A tyrosine, the first of an adjacent pair, lay amid the helical site examined on this YARHG domain-containing protein from Fusobacterium. The target sequence was: MEDLKLKRGTSFIEFYYRGLSITNSKELAAYIKINKWYFDRAKPEVQEQFRRLYRIYKKQEKKNEKKN

The starting design was an 83-residue minibinder: HSAKARRRAAMKKEAMAFFRRAVKEKGLTDKKEIARIAKGLDEVIESGESSVKKTEEKLANFPEQYRKYVLAAILAVNFPPND

The two are predicted to dock like this:
């Protein structure tokens, strides 16, 4: 949780990069919630990109569960 | 000229510096390759693409190991945060 929270002076480039580097749906959702200040200020197109990544990762995780 | 144009130019400079630092930290040290990717990144930024989806489609022109760094830089400049 502490690793997910950006310091207030962190750039939007770093916010995007760290978000794009997350590949776990729960971690990505937590990251967005914790850094709501950054997320709410992003353009709608960027917000939708994060939501799209969340859906992709969630789908992948369900697929991996079925490989049992 | 305009405050908006100066802000974009400053953000582009910051984004290019971020890209070069981040790829180096990841161990991507081929200077000629990095220069080639940086040129491609610059071209996508200057195109002013207004669609994140179309931006993602253009990522196919970059080697996979560079794509998230390239995307982050483009998003920062072409989809700047709201005031």
């Amino acid at each position: 949780m502490e690793d997910l929270k950006l310091k207030r002076g962190t750039s939007f480039i770093e916010f995007y990069y760290r978000g794009l580097s997350i590949t776990n749906s729960k971690e990505l959702a937590a990251y967005i919630k914790i850094n709501k200040w950054y997320f709410d200020r992003a353009k709608p197109e960027v917000q939708e990109q994060f939501r799209r990544l969340y859906r992709i990762y969630k789908k992948q995780e369900k697929k991996n569960e079925k490989k049992n | 000229h305009s405050a908006k144009a100066r802000r974009r130019a400053a953000m582009k400079k910051e984004a290019m510096a971020f890209f070069r630092r981040a790829v180096k930290e990841k161990g991507l040290t081929d200077k000629k390759e990095i220069a080639r990717i940086a040129k491609g990144l610059d071209e996508v930024i200057e195109s002013g693409e207004s669609s994140v989806k179309k931006t993602e489609e253009k990522l196919a022109n970059f080697p996979e190991q560079y794509r998230k760094y390239v995307l982050a830089a483009i998003l920062a400049v072409n989809f700047p945060p709201n005031d």

The binder met the target through its first, third and fourth helices and its C-terminal loop. Nothing was measured in the laboratory: every structure and every outcome was a computational prediction. Each mutant was made from the template, the best design so far, and its substitutions were carried forward only if it ranked higher.

The first mutant changed proline 80 to glutamine in the binder's loop, where the proline's backbone hydrogen-bonded to target Lys43. The predicted effect on binding was unfavorable. No reliable complex emerged. Glutamine can offer the same backbone carbonyl, so the proline ring may have served to hold the loop in shape.

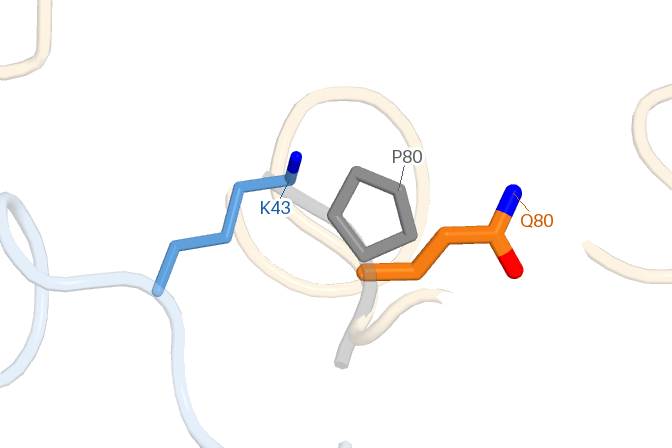
Proline 80 to glutamine, with the old side chain in gray, the new one in orange and target Lys43 in blue. Throughout, dashed lines are the polar contacts of just the one model drawn; the discussion ignores those that don't recur across predictions.

Phenylalanine 79 to glutamine was paired with proline 80 to aspartate. Besides the proline's bond to target Lys43, this stretch supplied the Phe79 ring, lying against target Lys43, Glu45 and Val46, and a backbone hydrogen bond to target Tyr16. The binder carrying both substitutions was predicted to bind far less well than the template. It could not be placed with confidence, perhaps because polar side chains replaced both a packing ring and a rigid residue.

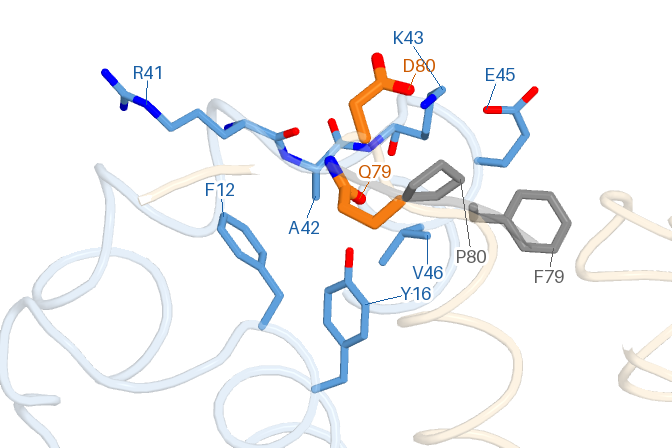
Phenylalanine 79 to glutamine and proline 80 to aspartate, overlaid on the template's pose near target Tyr16, Lys43, Glu45 and Val46.

The next mutant combined glutamate 14 to serine, phenylalanine 79 to asparagine and proline 81 to isoleucine. Glu14 had touched target Ile13, Phe79 the patch around target Val46, and Pro81 target Phe12. For predicted binding, the combination was strongly detrimental. No dependable pose resulted, and loss of the aromatic ring was a plausible but unisolated cause.

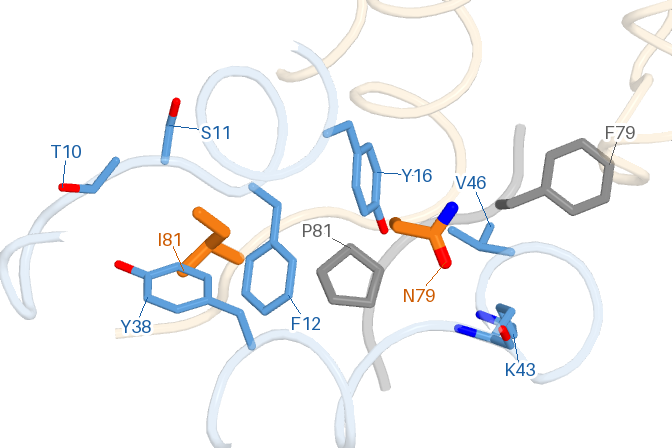
Proline 81 to isoleucine and phenylalanine 79 to asparagine, overlaid on the template's pose near target Phe12, Tyr16 and Lys43.

Leucine 75 to methionine came with proline 80 to isoleucine and asparagine 82 to aspartate. Leu75 had rested on target Tyr16 and Val46, while the loop residues made backbone hydrogen bonds to target Lys43 and Arg41, respectively. The computed effect on binding was highly unfavorable. The binder's position became uncertain, possibly reflecting a loosened loop.

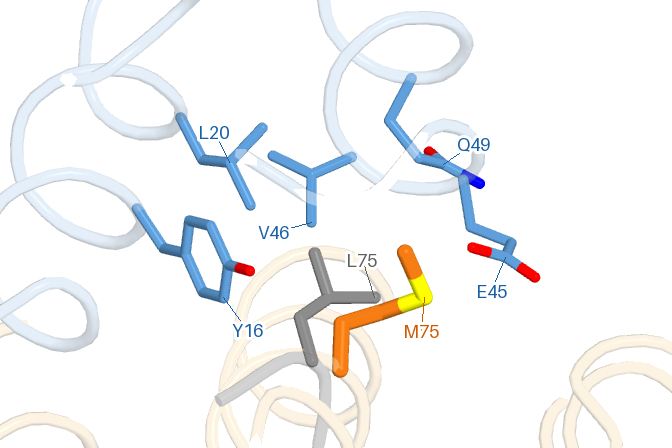
Leucine 75 to methionine, with target Tyr16, Leu20, Val46 and Gln49.

Valine 52 to isoleucine and leucine 71 to lysine altered the third and fourth helices, where Val52 touched target Glu45 and Gln49, and Leu71 touched target Leu20. This binder outperformed the template in predicted binding and replaced it. Ile52 kept the valine's partners, while Lys71 lay along target Leu20 and gained a hydrogen bond to target Gln49. Either fuller packing or the added bond could have helped.

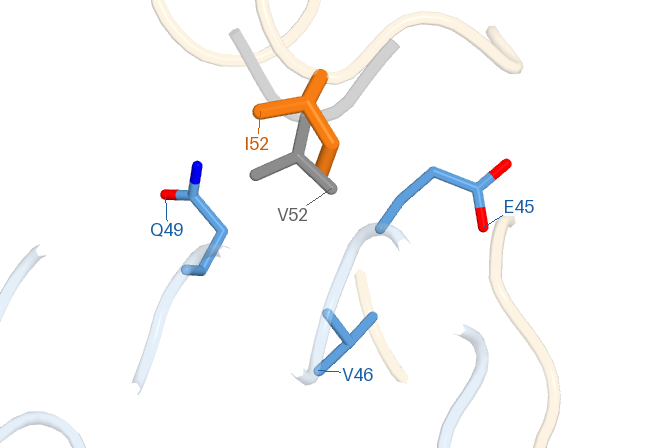
Valine 52 to isoleucine, with target Glu45, Val46 and Gln49.

Glutamate 14 to arginine was combined with asparagine 82 to methionine, at positions that touched target Ile13 and bonded to the backbone of target Arg41, respectively. For modelled binding, the pair was severely detrimental. Arg14 still reached Ile13, but Met82 lost the backbone bond and only grazed target Lys43. The binder shifted, moving its Ile52 from target Glu45 and Gln49 to target Arg52 and Ile56, perhaps because the loop had lost an anchor.

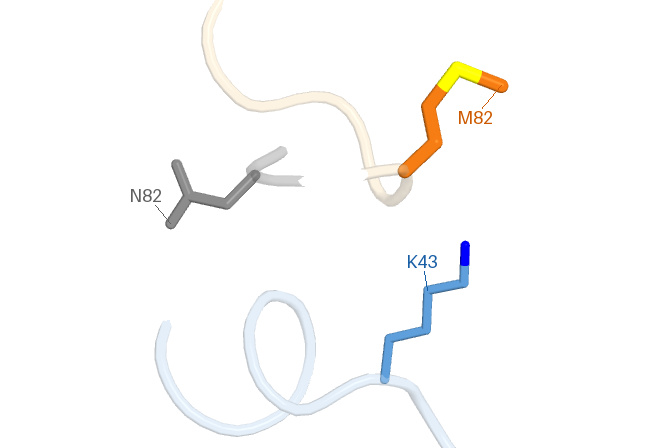
Asparagine 82 to methionine near target Lys43, with the template superimposed on the mutant's pose.

Tyrosine 69 to asparagine replaced a fourth-helix residue that both contacted and hydrogen-bonded to target Tyr17. The predicted effect on binding was very unfavorable. Asn69 made no persistent contact, and the binder adopted a different pose. A small polar amide probably offered too little nonpolar surface to the target's ring.

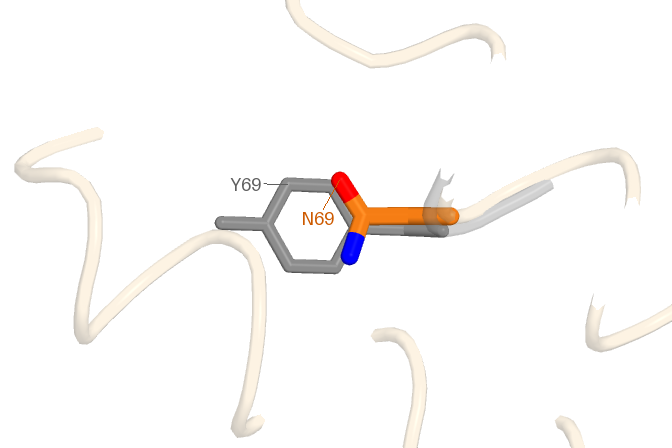
Tyrosine 69 to asparagine, with the template superimposed on the mutant's pose and no target residue near enough to draw.

Lysine 68 to threonine accompanied phenylalanine 79 to glutamate. Lys68 had stretched across target Tyr17, Leu20 and Ser21, and Phe79 had covered target Glu45 and Val46. The resulting binder fell far below the template in expected binding. It had no reliable placement; a carboxylate beside target Glu45 may have been repelled, and threonine lacked the lysine's reach.

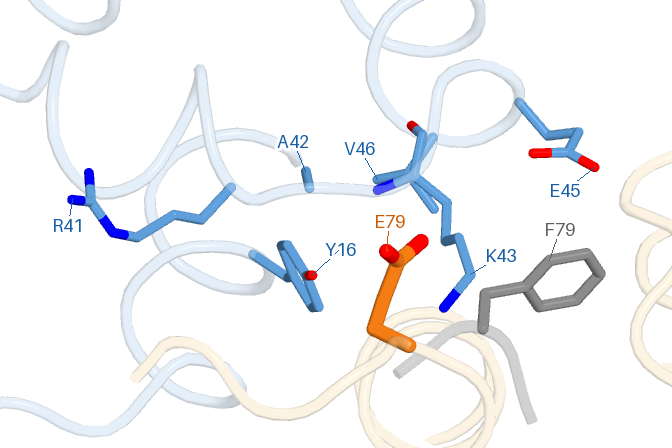
Phenylalanine 79 to glutamate, overlaid on the template's pose near target Lys43, Glu45 and Val46.

Tyrosine 69 to proline revisited the residue that leaned on and hydrogen-bonded to target Tyr17. For predicted binding, the substitution was beneficial, and it entered the template. Pro69 sat against Tyr17 without a hydrogen bond, and binder Ala22 now reached the same ring, although binder Phe18 lost contact with target Glu14. Taken with the asparagine result, this suggested that compact nonpolar packing mattered more here than hydrogen bonding.

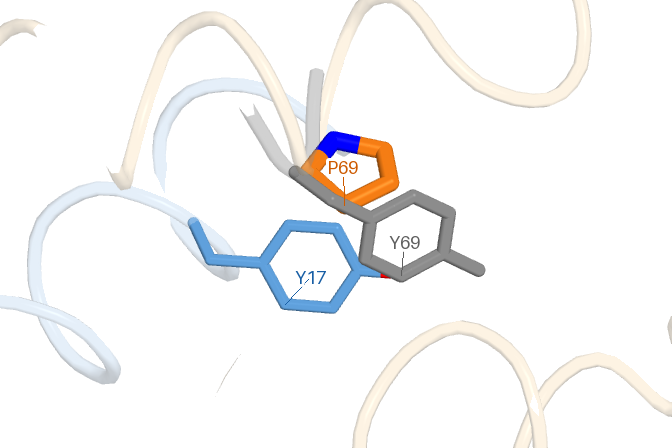
Tyrosine 69 to proline, with target Tyr17.

Alanine 15 to glycine, lysine 26 to glutamate and alanine 72 to glycine were made together. Ala15 and Lys26 had only brushed target Ile13 and Tyr17, respectively, whereas Ala72 nestled against target Tyr16 and Tyr17. The computed effect on binding was strongly unfavorable. No credible complex was obtained. The glycines may have destabilized their helices, besides removing a methyl group from the tyrosine pair.

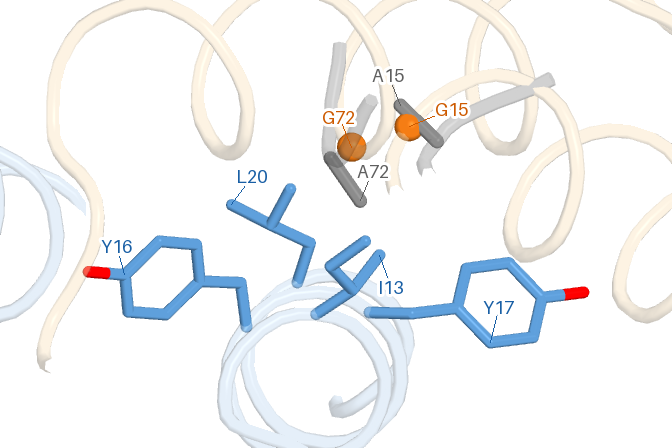
Alanine 72 to glycine and alanine 15 to glycine, overlaid on the template's pose near target Ile13, Tyr16 and Tyr17.

Another mutant joined leucine 75 to lysine, phenylalanine 79 to tryptophan and asparagine 82 to isoleucine. On the target, Leu75 had contacted Tyr16; Phe79 had engaged Tyr16, Lys43, Glu45 and Val46; and Asn82 had bonded to Arg41. This binder greatly underperformed the template in predicted binding. Its pose was unresolved, leaving a buried charge, an oversized ring and a distorted loop as possible causes.

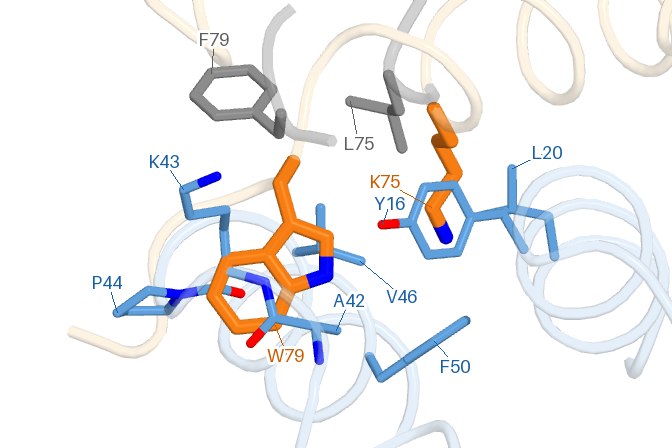
Phenylalanine 79 to tryptophan and leucine 75 to lysine, overlaid on the template's pose near target Tyr16, Lys43 and Val46.

Glutamate 14 to alanine and glutamate 56 to glutamine changed one residue lying on target Ile13 and another at the fringe of target Gln49. For computed binding, the pair was highly detrimental. No trustworthy pose remained. Two negative charges had been removed, but the modest contacts did not explain so large a loss.

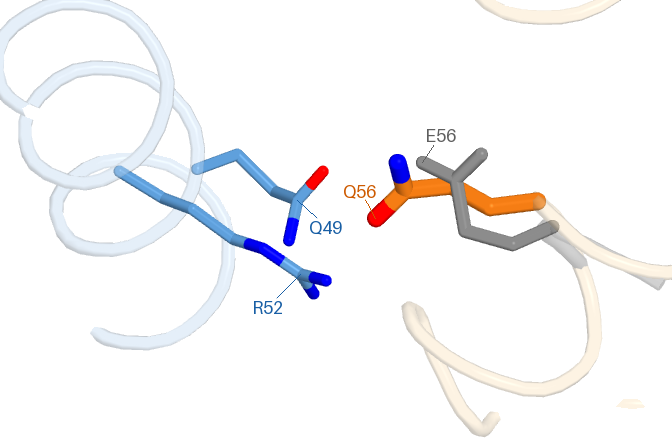
Glutamate 56 to glutamine, overlaid on the template's pose near target Gln49 and Arg52.

Alanine 22 to valine, valine 70 to alanine and lysine 71 to methionine followed. Ala22 had touched target Tyr17, Val70 had no lasting target partner, and Lys71 had engaged target Leu20 and Gln49. The predicted effect on binding was favorable, and all three entered the template. Val22 stayed on Tyr17, Ala70 remained out of contact, and Met71 kept Leu20 while giving up the bond to Gln49. Elsewhere, binder Ile52 reached target Val46, and binder Glu56 formed a salt bridge with target Arg52. Better hydrophobic coverage was a plausible explanation, though no single substitution could be credited.

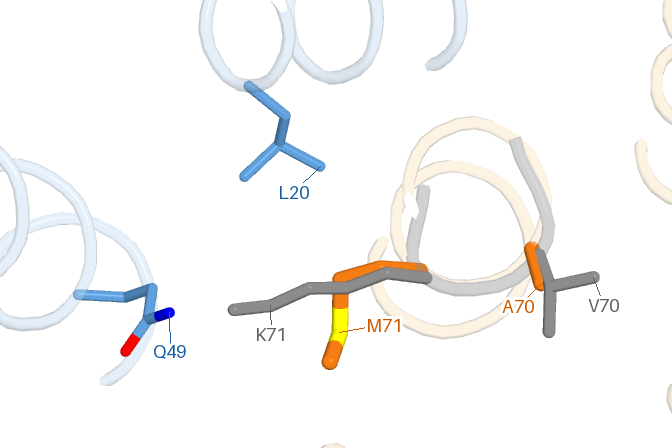
Lysine 71 to methionine and valine 70 to alanine, with target Leu20 and Gln49.

Alanine 72 to leucine enlarged the side chain facing target Tyr16 and Tyr17. The binder carrying it was expected to bind far more weakly than the template. It found no convincing placement, probably because leucine could not fit where the helix approached the two rings so closely.

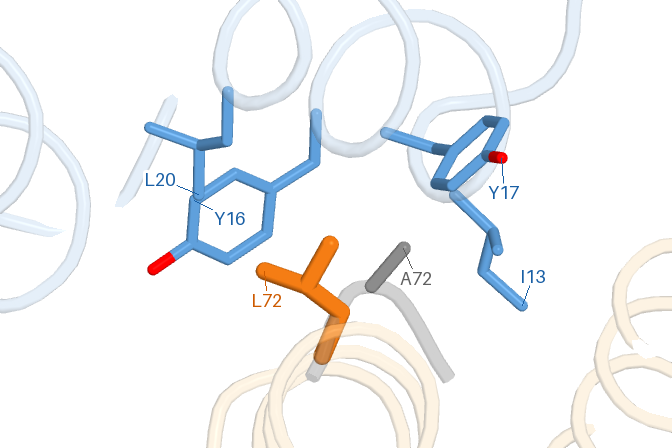
Alanine 72 to leucine, with target Ile13, Tyr16, Tyr17 and Leu20.

Leucine 75 to phenylalanine altered the residue resting on target Tyr16 and Val46. For predicted binding, the substitution was about neutral, and the template was retained. Phe75 kept both partners and added target Leu20 and Gln49, but binder Ile52, Lys68 and Ala76 lost contact with target Val46, Ser21 and Tyr16, respectively. The gains and losses appeared to cancel.

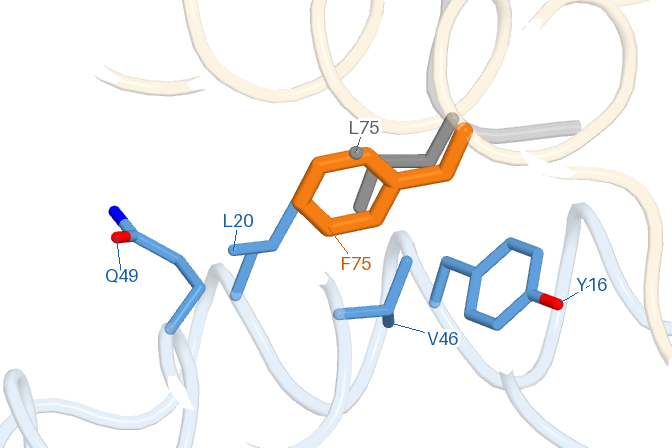
Leucine 75 to phenylalanine, with target Tyr16, Leu20, Val46 and Gln49.

Alanine 15 to leucine was combined with phenylalanine 18 to tryptophan and glutamate 56 to glycine. Ala15 had skimmed target Ile13, Phe18 had covered target Ile13, Glu14 and Tyr17, and Glu56 had bonded to target Gln49 and Arg52. The modelled effect on binding was very unfavorable. The complex became uncertain, perhaps through crowding along the first helix, loss of the glutamate's polar interactions, or both.

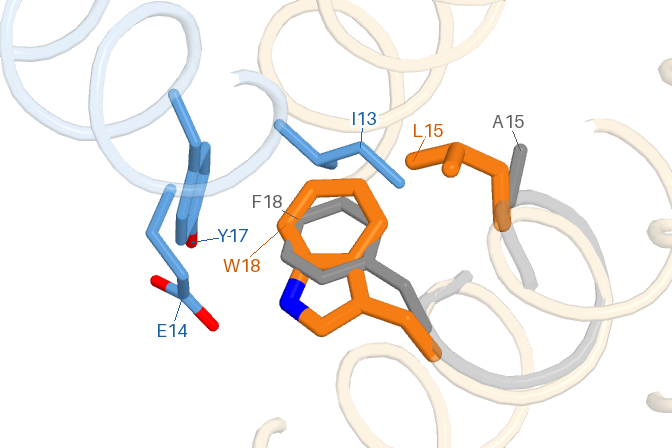
Phenylalanine 18 to tryptophan and alanine 15 to leucine, overlaid on the template's pose near target Ile13, Glu14 and Tyr17.

The best design overall carried alanine 22 to valine, valine 52 to isoleucine, tyrosine 69 to proline, valine 70 to alanine and leucine 71 to methionine. Its interface was confidently modelled, and its predicted binding far exceeded that of the starting design. Its sequence was: HSAKARRRAAMKKEAMAFFRRVVKEKGLTDKKEIARIAKGLDEVIESGESSIKKTEEKLANFPEQYRKPAMAAILAVNFPPND

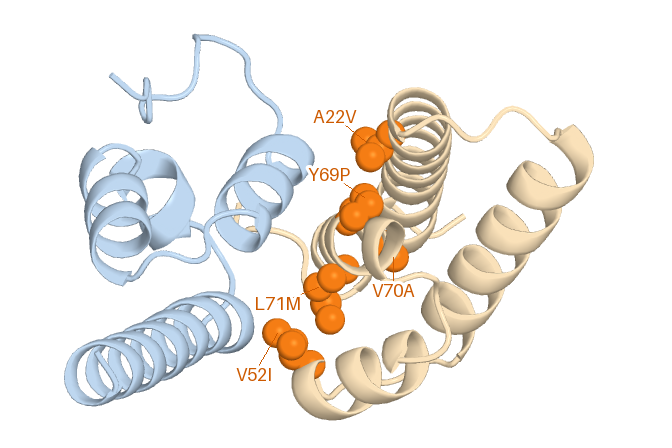
The whole final complex, with the target in pale blue, the binder in pale orange and side chains differing from the start as orange spheres.

The predictions favored a close, largely nonpolar fit around target Ile13, Tyr16, Tyr17 and Leu20. On the binder, this meant alanine at 72, compact proline at 69, and hydrophobic support from Phe18, Val22, Met71 and Ala76, with either leucine or phenylalanine at 75. The target's second contact helix was met by binder Ile52, against target Glu45, Val46 and Gln49, and by acidic binder Glu56, opposite target Arg52. In the binder's loop, the predictions favored keeping the Phe79 ring and the backbone bonds from Pro80 and Asn82 to target Lys43 and Arg41. Single substitutions argued against bulk at binder position 72, a small polar residue at 69 and loss of proline at 80. Combined substitutions argued, less decisively, against polar residues at 79, glycines in the helices and replacement of the glutamates at 14 and 56.